Engineer: The target is a bacterial DUF4258 domain-containing protein: MPGEATADDVEIIRKRVRQEQFLLSKHATKRMDLRARTLADIRQVILSGEVVREYPDEKPYPEYLFLGYPRGRNDPCYVVVASNDETIIVTVHDYDPEVYEPDHRTRRRTQ

The starting antibody Fv, numbered sequentially along each chain, is: VH: EVQLQQSGTVLARPGASVKMSCEASGYDFDDYAIHWLKKRPGQGLEWIGTIALFNGKASYNQRFKGKAKLTAVTSTSTAYMELSSLTNEDSAVYYCTRVDDDYENYNYFAYWGQGTTLTVSS VL: DIQMTQTTSSLSASLGDRVTISCRASQDIISSLTWYQQKPDGTVKLLIYYPSSLLSGVPSRFSGSGSGTDYSLTISNLEQEDVANYFCQQNLDSPYTFGGGTKLEIK

The predicted pose of the binder on its target:
Amino acid sequence: MPGEATADDVEIIRKRVRQEQFLLSKHATKRMDLRARTLADIRQVILSGEVVREYPDEKPYPEYLFLGYPRGRNDPCYVVVASNDETIIVTVHDYDPEVYEPDHRTRRRTQ
Amino acid sequence: EVQLQQSGTVLARPGASVKMSCEASGYDFDDYAIHWLKKRPGQGLEWIGTIALFNGKASYNQRFKGKAKLTAVTSTSTAYMELSSLTNEDSAVYYCTRVDDDYENYNYFAYWGQGTTLTVSS
Amino acid sequence: DIQMTQTTSSLSASLGDRVTISCRASQDIISSLTWYQQKPDGTVKLLIYYPSSLLSGVPSRFSGSGSGTDYSLTISNLEQEDVANYFCQQNLDSPYTFGGGTKLEIK
């Protein structure tokens, strides 16, 4: 079924995050520090947020873009997770109105 | 090689404002923020907030909003903290810190300045 | 805010002893616990993170353990240079919070 393999992958990611079975990349750690994002914020985005993009052909692992609101509706937070044999937090970024529509989910057209 | 050099001891009167500094060296300060901590005798440390040196963006512990103002001067790799409307409760040692840079593990406060002592007395 | 409590404010022990310093969080901090050493001259050194991983250069006589809300730092074979204040920190969520410290003295 379309989306079933994706739903299984997201549940595996969430299970690992609940059990502290994940890694932070050095890039993600730097971005978290500079943007004052906490481990609790990152966990909340993954556990309670939604996947708004998937990159199944990324190497070395497929990637998933989670969107959540750790400090409320005015605080959109994006977390990129790579996952296959391991779950790795790749990067974190804030809402950029030049990249996303005001719904926080729809990418703007490049023209 | 990471070094955080803080400004010297400050004596101040109640109601005044003071500004202290933390100069960073030995790393690419675009990669990490500077955190500020307060230490009063007989009490645990308190986290005041953080500031990113490259763009001057600060985030605060709610308890210190209005008391502390964090700024930065990128060209000199220096973070500043201004404390306003001083009282006896502001007498403390203040530290600036940077987090560790170990891959895959997020550690706080591996690099510490030497501390700045503020004494507020009438 | 997550409160961190070290109920023992001071310890006195002999050279060669084994001591354990406790730290309790007001809620589950998911092993996001760090231990620091502050020497009498005021310098602060990170010892242990995640609550059992030693920083490079930290003597192996230091160890950390715990999970959930209860954590401990153990110092085996005490040496004179271990005279310091030891405090814990949760780094799970802001505002980051610290234990009140446990001052270790050697008789």

Analyst: All structures and binding effects here are computed estimates, with no experimental test behind them.

Engineer: The first variant pairs heavy-chain Y103E in CDR-H3 with light-chain S32L in CDR-L1. What do the old residues touch?

Analyst: Tyr103 has no steady contact, and Ser32 grazes target Leu39. The variant outperforms the start in silico, so both mutations stay. Glu103 lies against target Lys26, Leu32 packs on Leu39, and heavy-chain Phe54 picks up target Arg35. Complementary charge and added hydrophobic contact could each help.

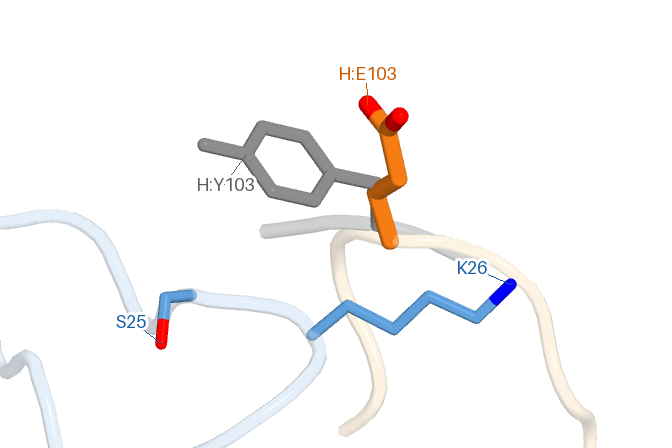
Heavy-chain Y103E near target Ser25 and Lys26, with the old side chain gray, the new orange and target residues blue. Each close-up shows one of several predicted models, with close polar atoms joined by dashes; some don't hold up in repeat predictions, and the text doesn't count them.

Engineer: What about heavy-chain Y32E with light-chain D93Y?

Analyst: Tyr32 in CDR-H1 rests on target Lys30. Asp93 in CDR-L3 hydrogen-bonds to target Thr38 and touches Ala40, near the like-charged Asp41. In silico, this pair badly underperforms the best design so far. No reliable pose emerges, and either lost contact might be responsible.

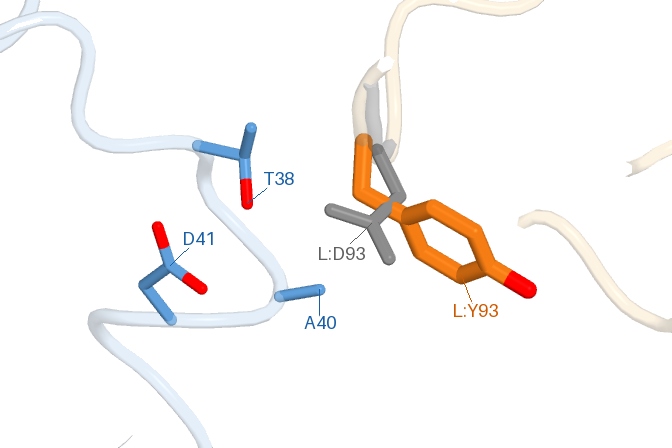
Light-chain D93Y overlaid on the earlier pose, near target Thr38, Ala40 and Asp41.

Engineer: And heavy-chain D30T with light-chain L92A?

Analyst: Asp30 only brushes target Leu34, while Leu92 packs on target Ala40 and forms backbone hydrogen bonds with Leu39 and Ala40. The variant underperforms by a wide margin in silico. Its placement is uncertain, but trimming the more engaged leucine seems the likelier cause.

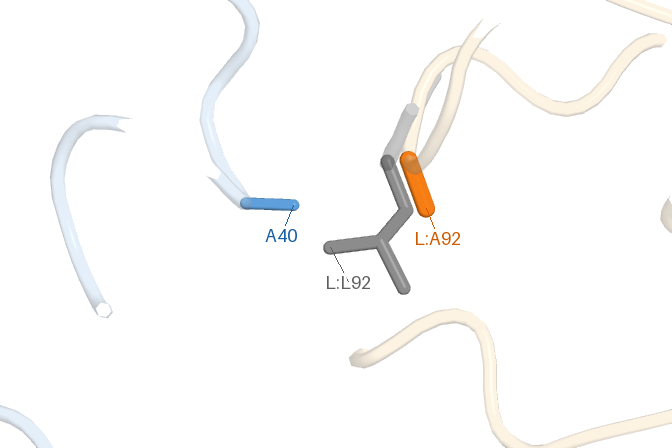
Light-chain L92A overlaid on the earlier pose, beside target Ala40.

Engineer: How does heavy-chain A33L/Y106E fare?

Analyst: Ala33 sits against target Asp33 and hydrogen-bonds to it through the backbone; Tyr106 covers target Leu24 and Leu39. The pair heavily underperforms in silico, with no dependable pose. Leucine may crowd the aspartate, while glutamate brings charge to a hydrophobic patch.

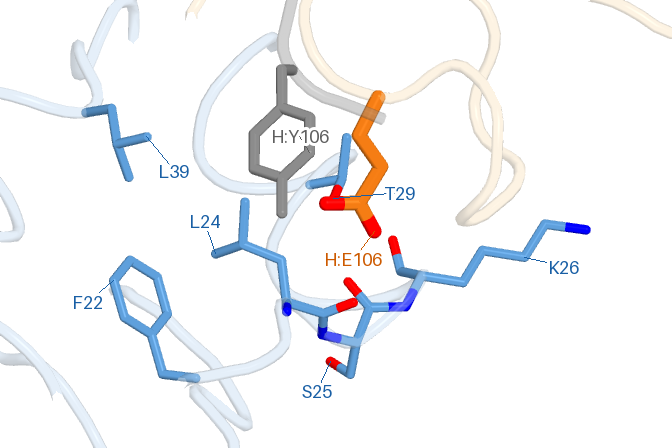
Heavy-chain Y106E overlaid on the earlier pose, near target Leu24, Thr29 and Leu39.

Engineer: What does light-chain S94F do alone?

Analyst: Ser94 in CDR-L3 hardly reaches target Thr38. Phenylalanine outperforms it in silico and is carried forward. The ring packs on target Ala36 and Thr38, probably covering loop surface that serine leaves exposed. Heavy-chain Asn107 also gains packing and a hydrogen bond at target Thr29.

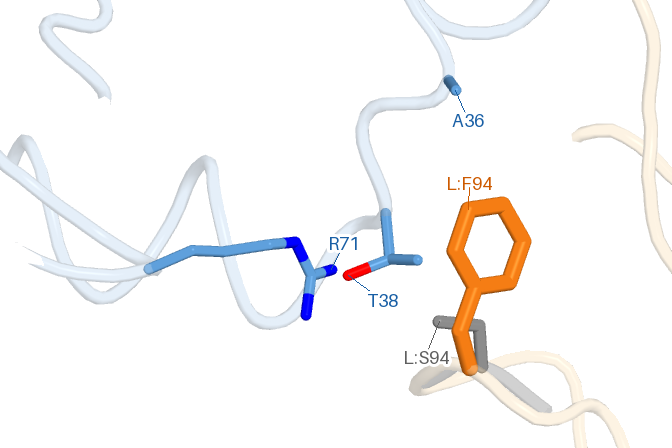
Light-chain S94F near target Ala36, Thr38 and Arg71.

Engineer: Next is heavy-chain S59L with light-chain L92Q.

Analyst: Ser59 in CDR-H2 skims target Ala36. Leu92 packs on target Ala40, and its backbone now bonds to Thr38 and Ala40. Against the updated design, the variant underperforms severely in silico. Without a trustworthy pose, I can only suspect crowding by leucine or a poor match between polar glutamine and the alanine.

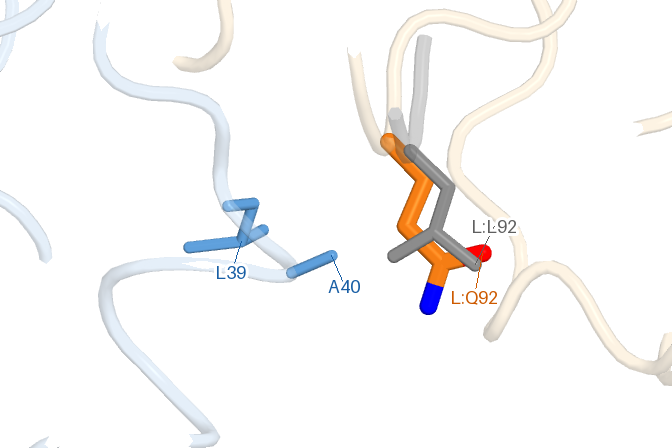
Light-chain L92Q overlaid on the earlier pose, near target Leu39 and Ala40.

Engineer: What happens with just heavy-chain A33T?

Analyst: Ala33 still holds target Asp33 through packing and its backbone. Threonine greatly underperforms in silico and gives no convincing pose. Even a small branched side chain apparently lacks room here, which could also explain the A33L result.

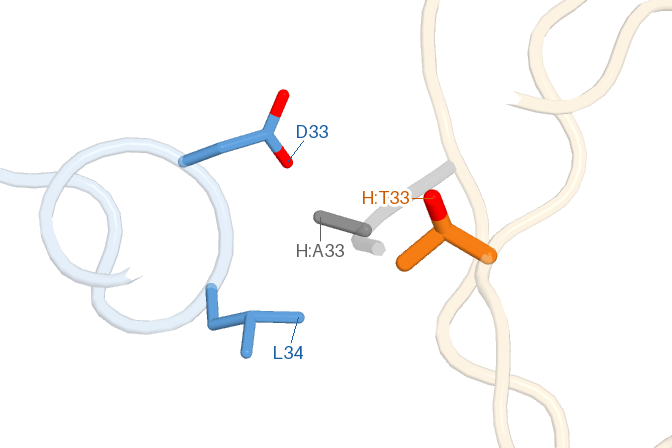
Heavy-chain A33T near target Asp33 and Leu34.

Engineer: And heavy-chain N107K with light-chain L92V?

Analyst: Asn107 touches target Thr29 and bonds to its backbone, while Leu92 lies on target Ala40. This combination underperforms in silico. Lys107 finds no steady partner, and Val92 keeps the backbone bonds but loses the Ala40 packing, perhaps because it is shorter. Either loss could matter.

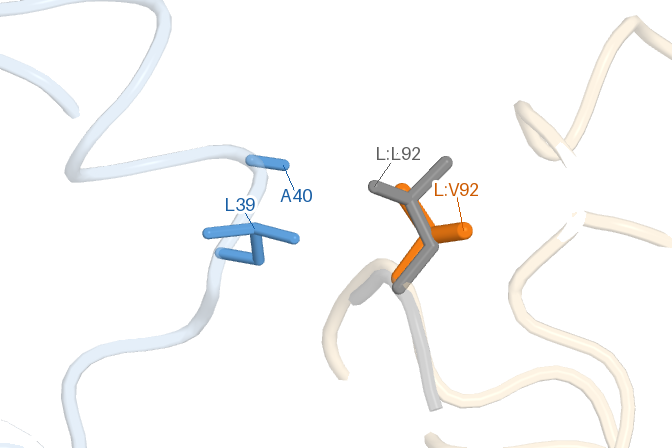
Light-chain L92V near target Leu39 and Ala40.

Engineer: Suppose we take heavy-chain D30S with light-chain L92D.

Analyst: Asp30 is at the fringe of target Leu34, and Leu92 engages target Thr38 and Ala40. In silico, the variant underperforms substantially. Ser30 stays marginal. Asp92 forms a salt bridge with target Arg43 but gives up the Ala40 packing and Thr38 bond, and the heavy chain loses packing on target Asp33 and Thr29. The new charge pair seems poor compensation.

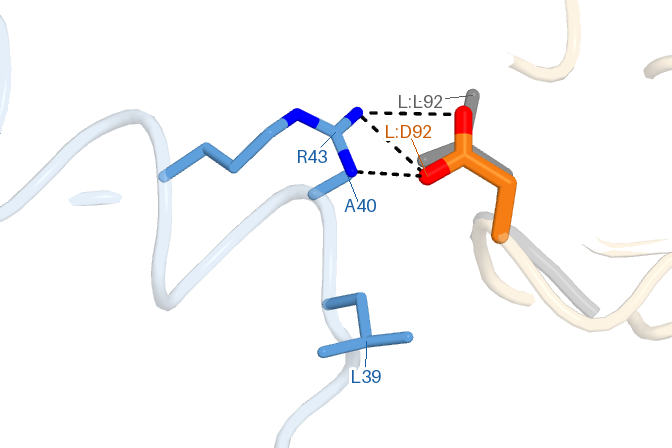
Light-chain L92D near target Leu39, Ala40 and Arg43.

Engineer: What about heavy-chain Y106D with light-chain Y50K?

Analyst: Tyr106 lies on target Leu24 and Leu39, and Tyr50 in CDR-L2 grazes target Glu20. The variant performs about level in silico and is not adopted. Asp106 only brushes target Leu24 and Thr29, and Lys50 has no steady contact. The contacts don't explain why losing the ring's packing costs so little.

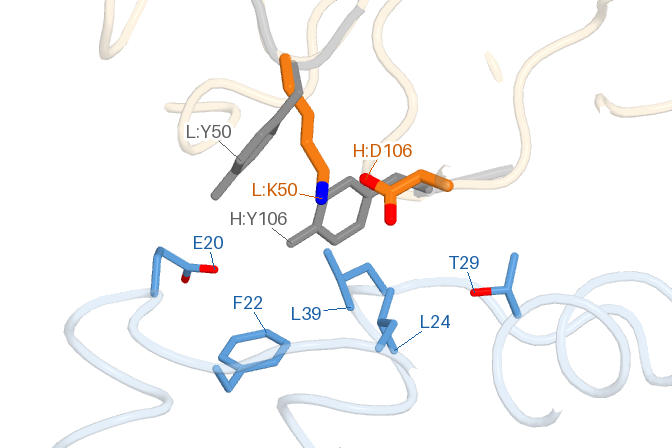
Heavy-chain Y106D and light-chain Y50K near target Glu20, Leu24, Thr29 and Leu39.

Engineer: How about heavy-chain F54Y with light-chain F94S?

Analyst: Phe54 in CDR-H2 packs on target Leu34 and Arg35, and Phe94 on Ala36 and Thr38. Together these mutations underperform in silico. Tyr54 retains only Leu34, Ser94 makes glancing contacts, and heavy-chain Asn107 lets go of target Thr29. Undoing S94F could account for this, so the tyrosine's effect is unclear.

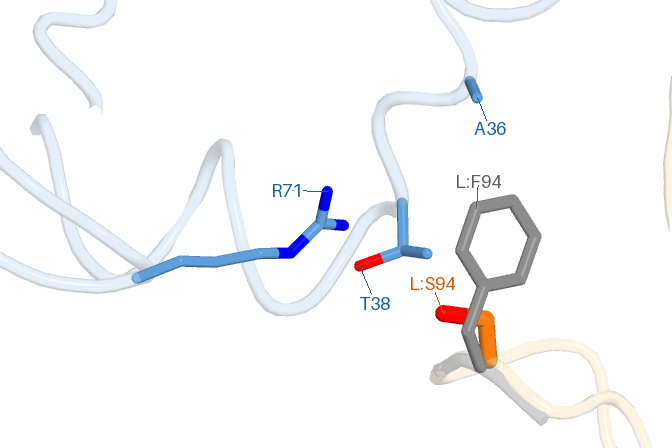
Light-chain F94S near target Ala36, Thr38 and Arg71.

Engineer: What does light-chain I30Y change?

Analyst: Ile30 in CDR-L1 rests against target Glu20 and Arg43. Tyrosine underperforms it sharply in silico. It bonds to the Glu20 backbone, but the packing disappears, and heavy-chain Asp31 loses its salt bridge to target Lys30. The larger ring may unseat contacts across the interface.

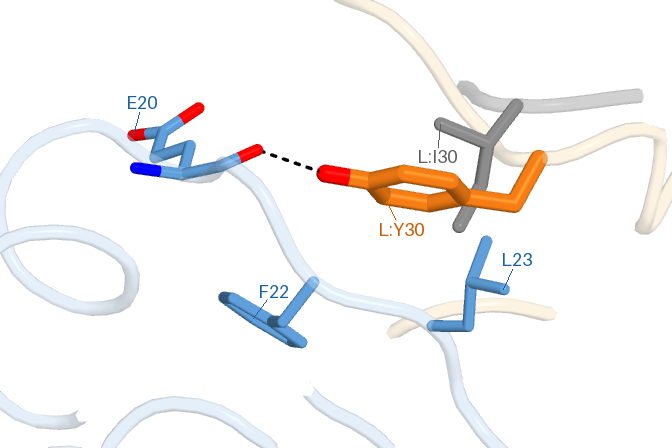
Light-chain I30Y near target Glu20, Phe22 and Leu23, with the old binder overlaid on the new pose.

Engineer: And heavy-chain T50I with light-chain I30R?

Analyst: Thr50 just reaches target Ala36, and Ile30 packs on Glu20 and Arg43. The result is a variant that greatly underperforms in silico. Ile50 meets target Asp33 and Ala36, and Arg30 bonds to the backbone of target Glu20 and Phe22. However, the pose shifts, breaking the heavy chain's salt bridge to target Lys30 and backbone bond to Asp33. As with tyrosine, a larger residue replacing Ile30 may be disruptive, though T50I could contribute.

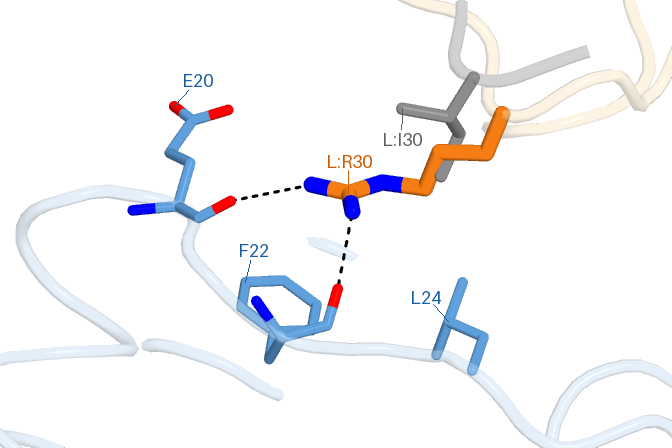
Light-chain I30R near target Glu20, Phe22 and Leu24, with the old binder overlaid on the new pose.

Engineer: How does heavy-chain A33H with light-chain L92H do?

Analyst: Ala33 adjoins target Asp33 and Leu92 adjoins target Ala40, each with backbone bonding. In silico the histidines underperform drastically, leaving the pose unresolved. Crowding at heavy-chain position 33 would fit the leucine and threonine results, although both mutations may hurt.

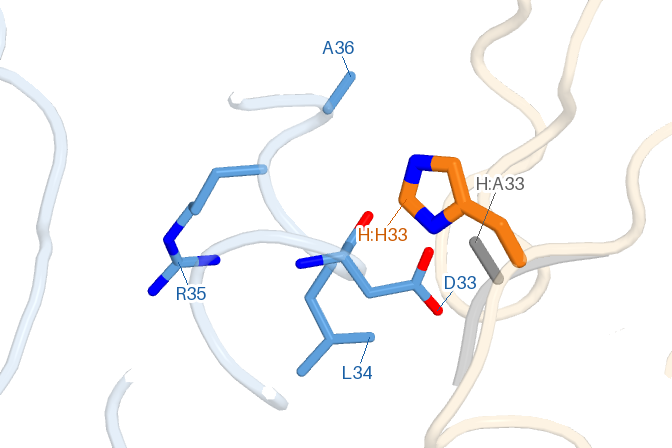
Heavy-chain A33H near target Asp33, Leu34, Arg35 and Ala36.

Engineer: What about light-chain D93S by itself?

Analyst: Asp93 bonds to target Thr38, touches Ala40 and forms a salt bridge with Arg71, despite nearby Asp41. Serine underperforms in silico, barely reaching Thr38 and Ala40. The carboxylate's partners probably outweigh its repulsion from Asp41.

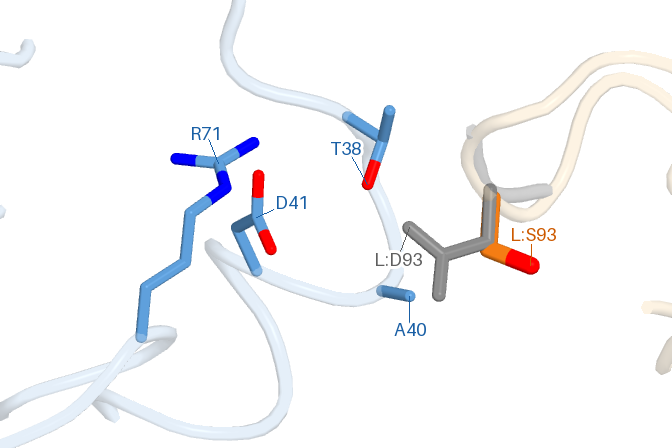
Light-chain D93S near target Thr38, Ala40, Asp41 and Arg71.

Engineer: And heavy-chain D30T/N107G?

Analyst: Asp30 skims target Leu34, while Asn107 packs on and bonds to target Thr29. This variant outperforms the best design so far in silico and replaces it. Thr30 remains peripheral and Gly107 has no steady contact, but neighboring Tyr106 gains packing on target Thr29 and Met32 and a hydrogen bond to Asp33. Glycine may let the ring settle closer, though neither mutation is isolated.

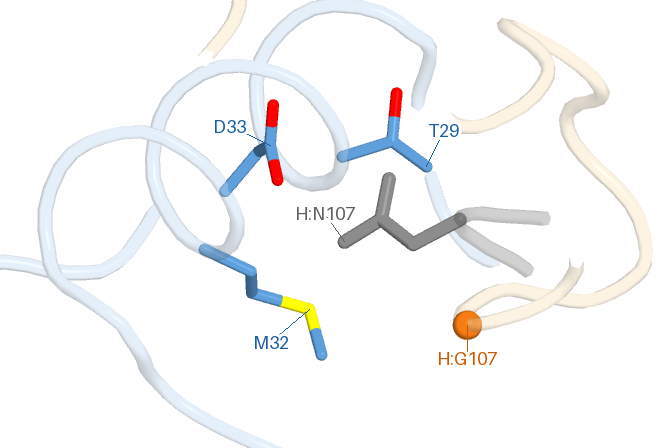
Heavy-chain N107G near target Thr29, Met32 and Asp33.

Engineer: What about heavy-chain Y106G with light-chain F94L?

Analyst: Tyr106 now spans target Thr29, Met32, Asp33 and Leu39, bonding to both the side chain and backbone of Asp33. Phe94 covers target Ala36 and Thr38. The pair underperforms markedly in silico, with no credible pose. Removing both rings probably sacrifices too much packing.

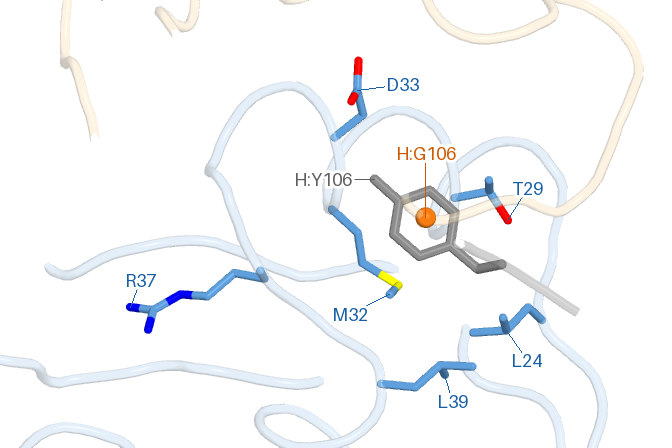
Heavy-chain Y106G near target Thr29, Met32, Asp33 and Leu39.

Engineer: Which design comes out best overall?

Analyst: The one with heavy-chain D30T/Y103E/N107G and light-chain S32L/S94F. It far outperforms the start in silico, and its interface is confidently modeled. Its sequence is: VH: EVQLQQSGTVLARPGASVKMSCEASGYDFTDYAIHWLKKRPGQGLEWIGTIALFNGKASYNQRFKGKAKLTAVTSTSTAYMELSSLTNEDSAVYYCTRVDDDEENYGYFAYWGQGTTLTVSS VL: DIQMTQTTSSLSASLGDRVTISCRASQDIISLLTWYQQKPDGTVKLLIYYPSSLLSGVPSRFSGSGSGTDYSLTISNLEQEDVANYFCQQNLDFPYTFGGGTKLEIK

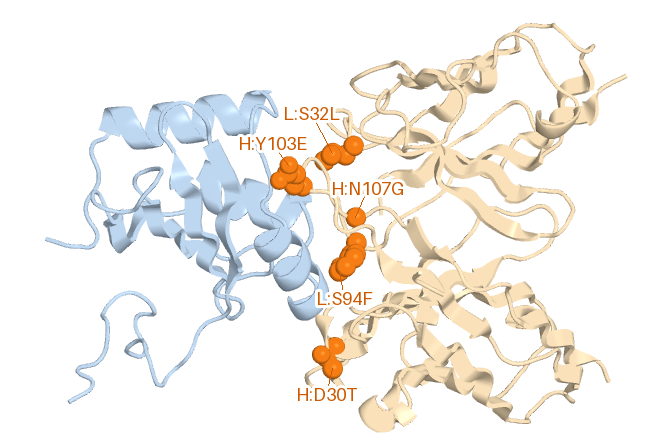
The final complex, with the target pale blue, the binder pale orange and side chains differing from the start as orange spheres.

Engineer: So what does this target want from a binder?

Analyst: The predictions favor a close fit around target Asp33, with a small heavy-chain Ala33, hydrogen bonds from heavy-chain His35 and Tyr106, and perhaps a glycine after that tyrosine. Heavy-chain Asp31 and Tyr32 supply charge and packing for target Lys30, while heavy-chain Phe54 covers target Leu34 and Arg35.

On the light chain, they favor hydrophobic side chains: aromatic Phe94 over target Ala36 and Thr38, Leu32 on Leu39, Leu92 on Ala40, and compact Ile30 against Glu20 and Arg43. Light-chain Asp93 provides the acid for target Thr38 and Arg71.

They argue against enlarging heavy-chain Ala33 or light-chain Ile30, and against trading established packing for a new polar contact. Replacing light-chain Leu92 also looks risky, although every such variant carries a second mutation.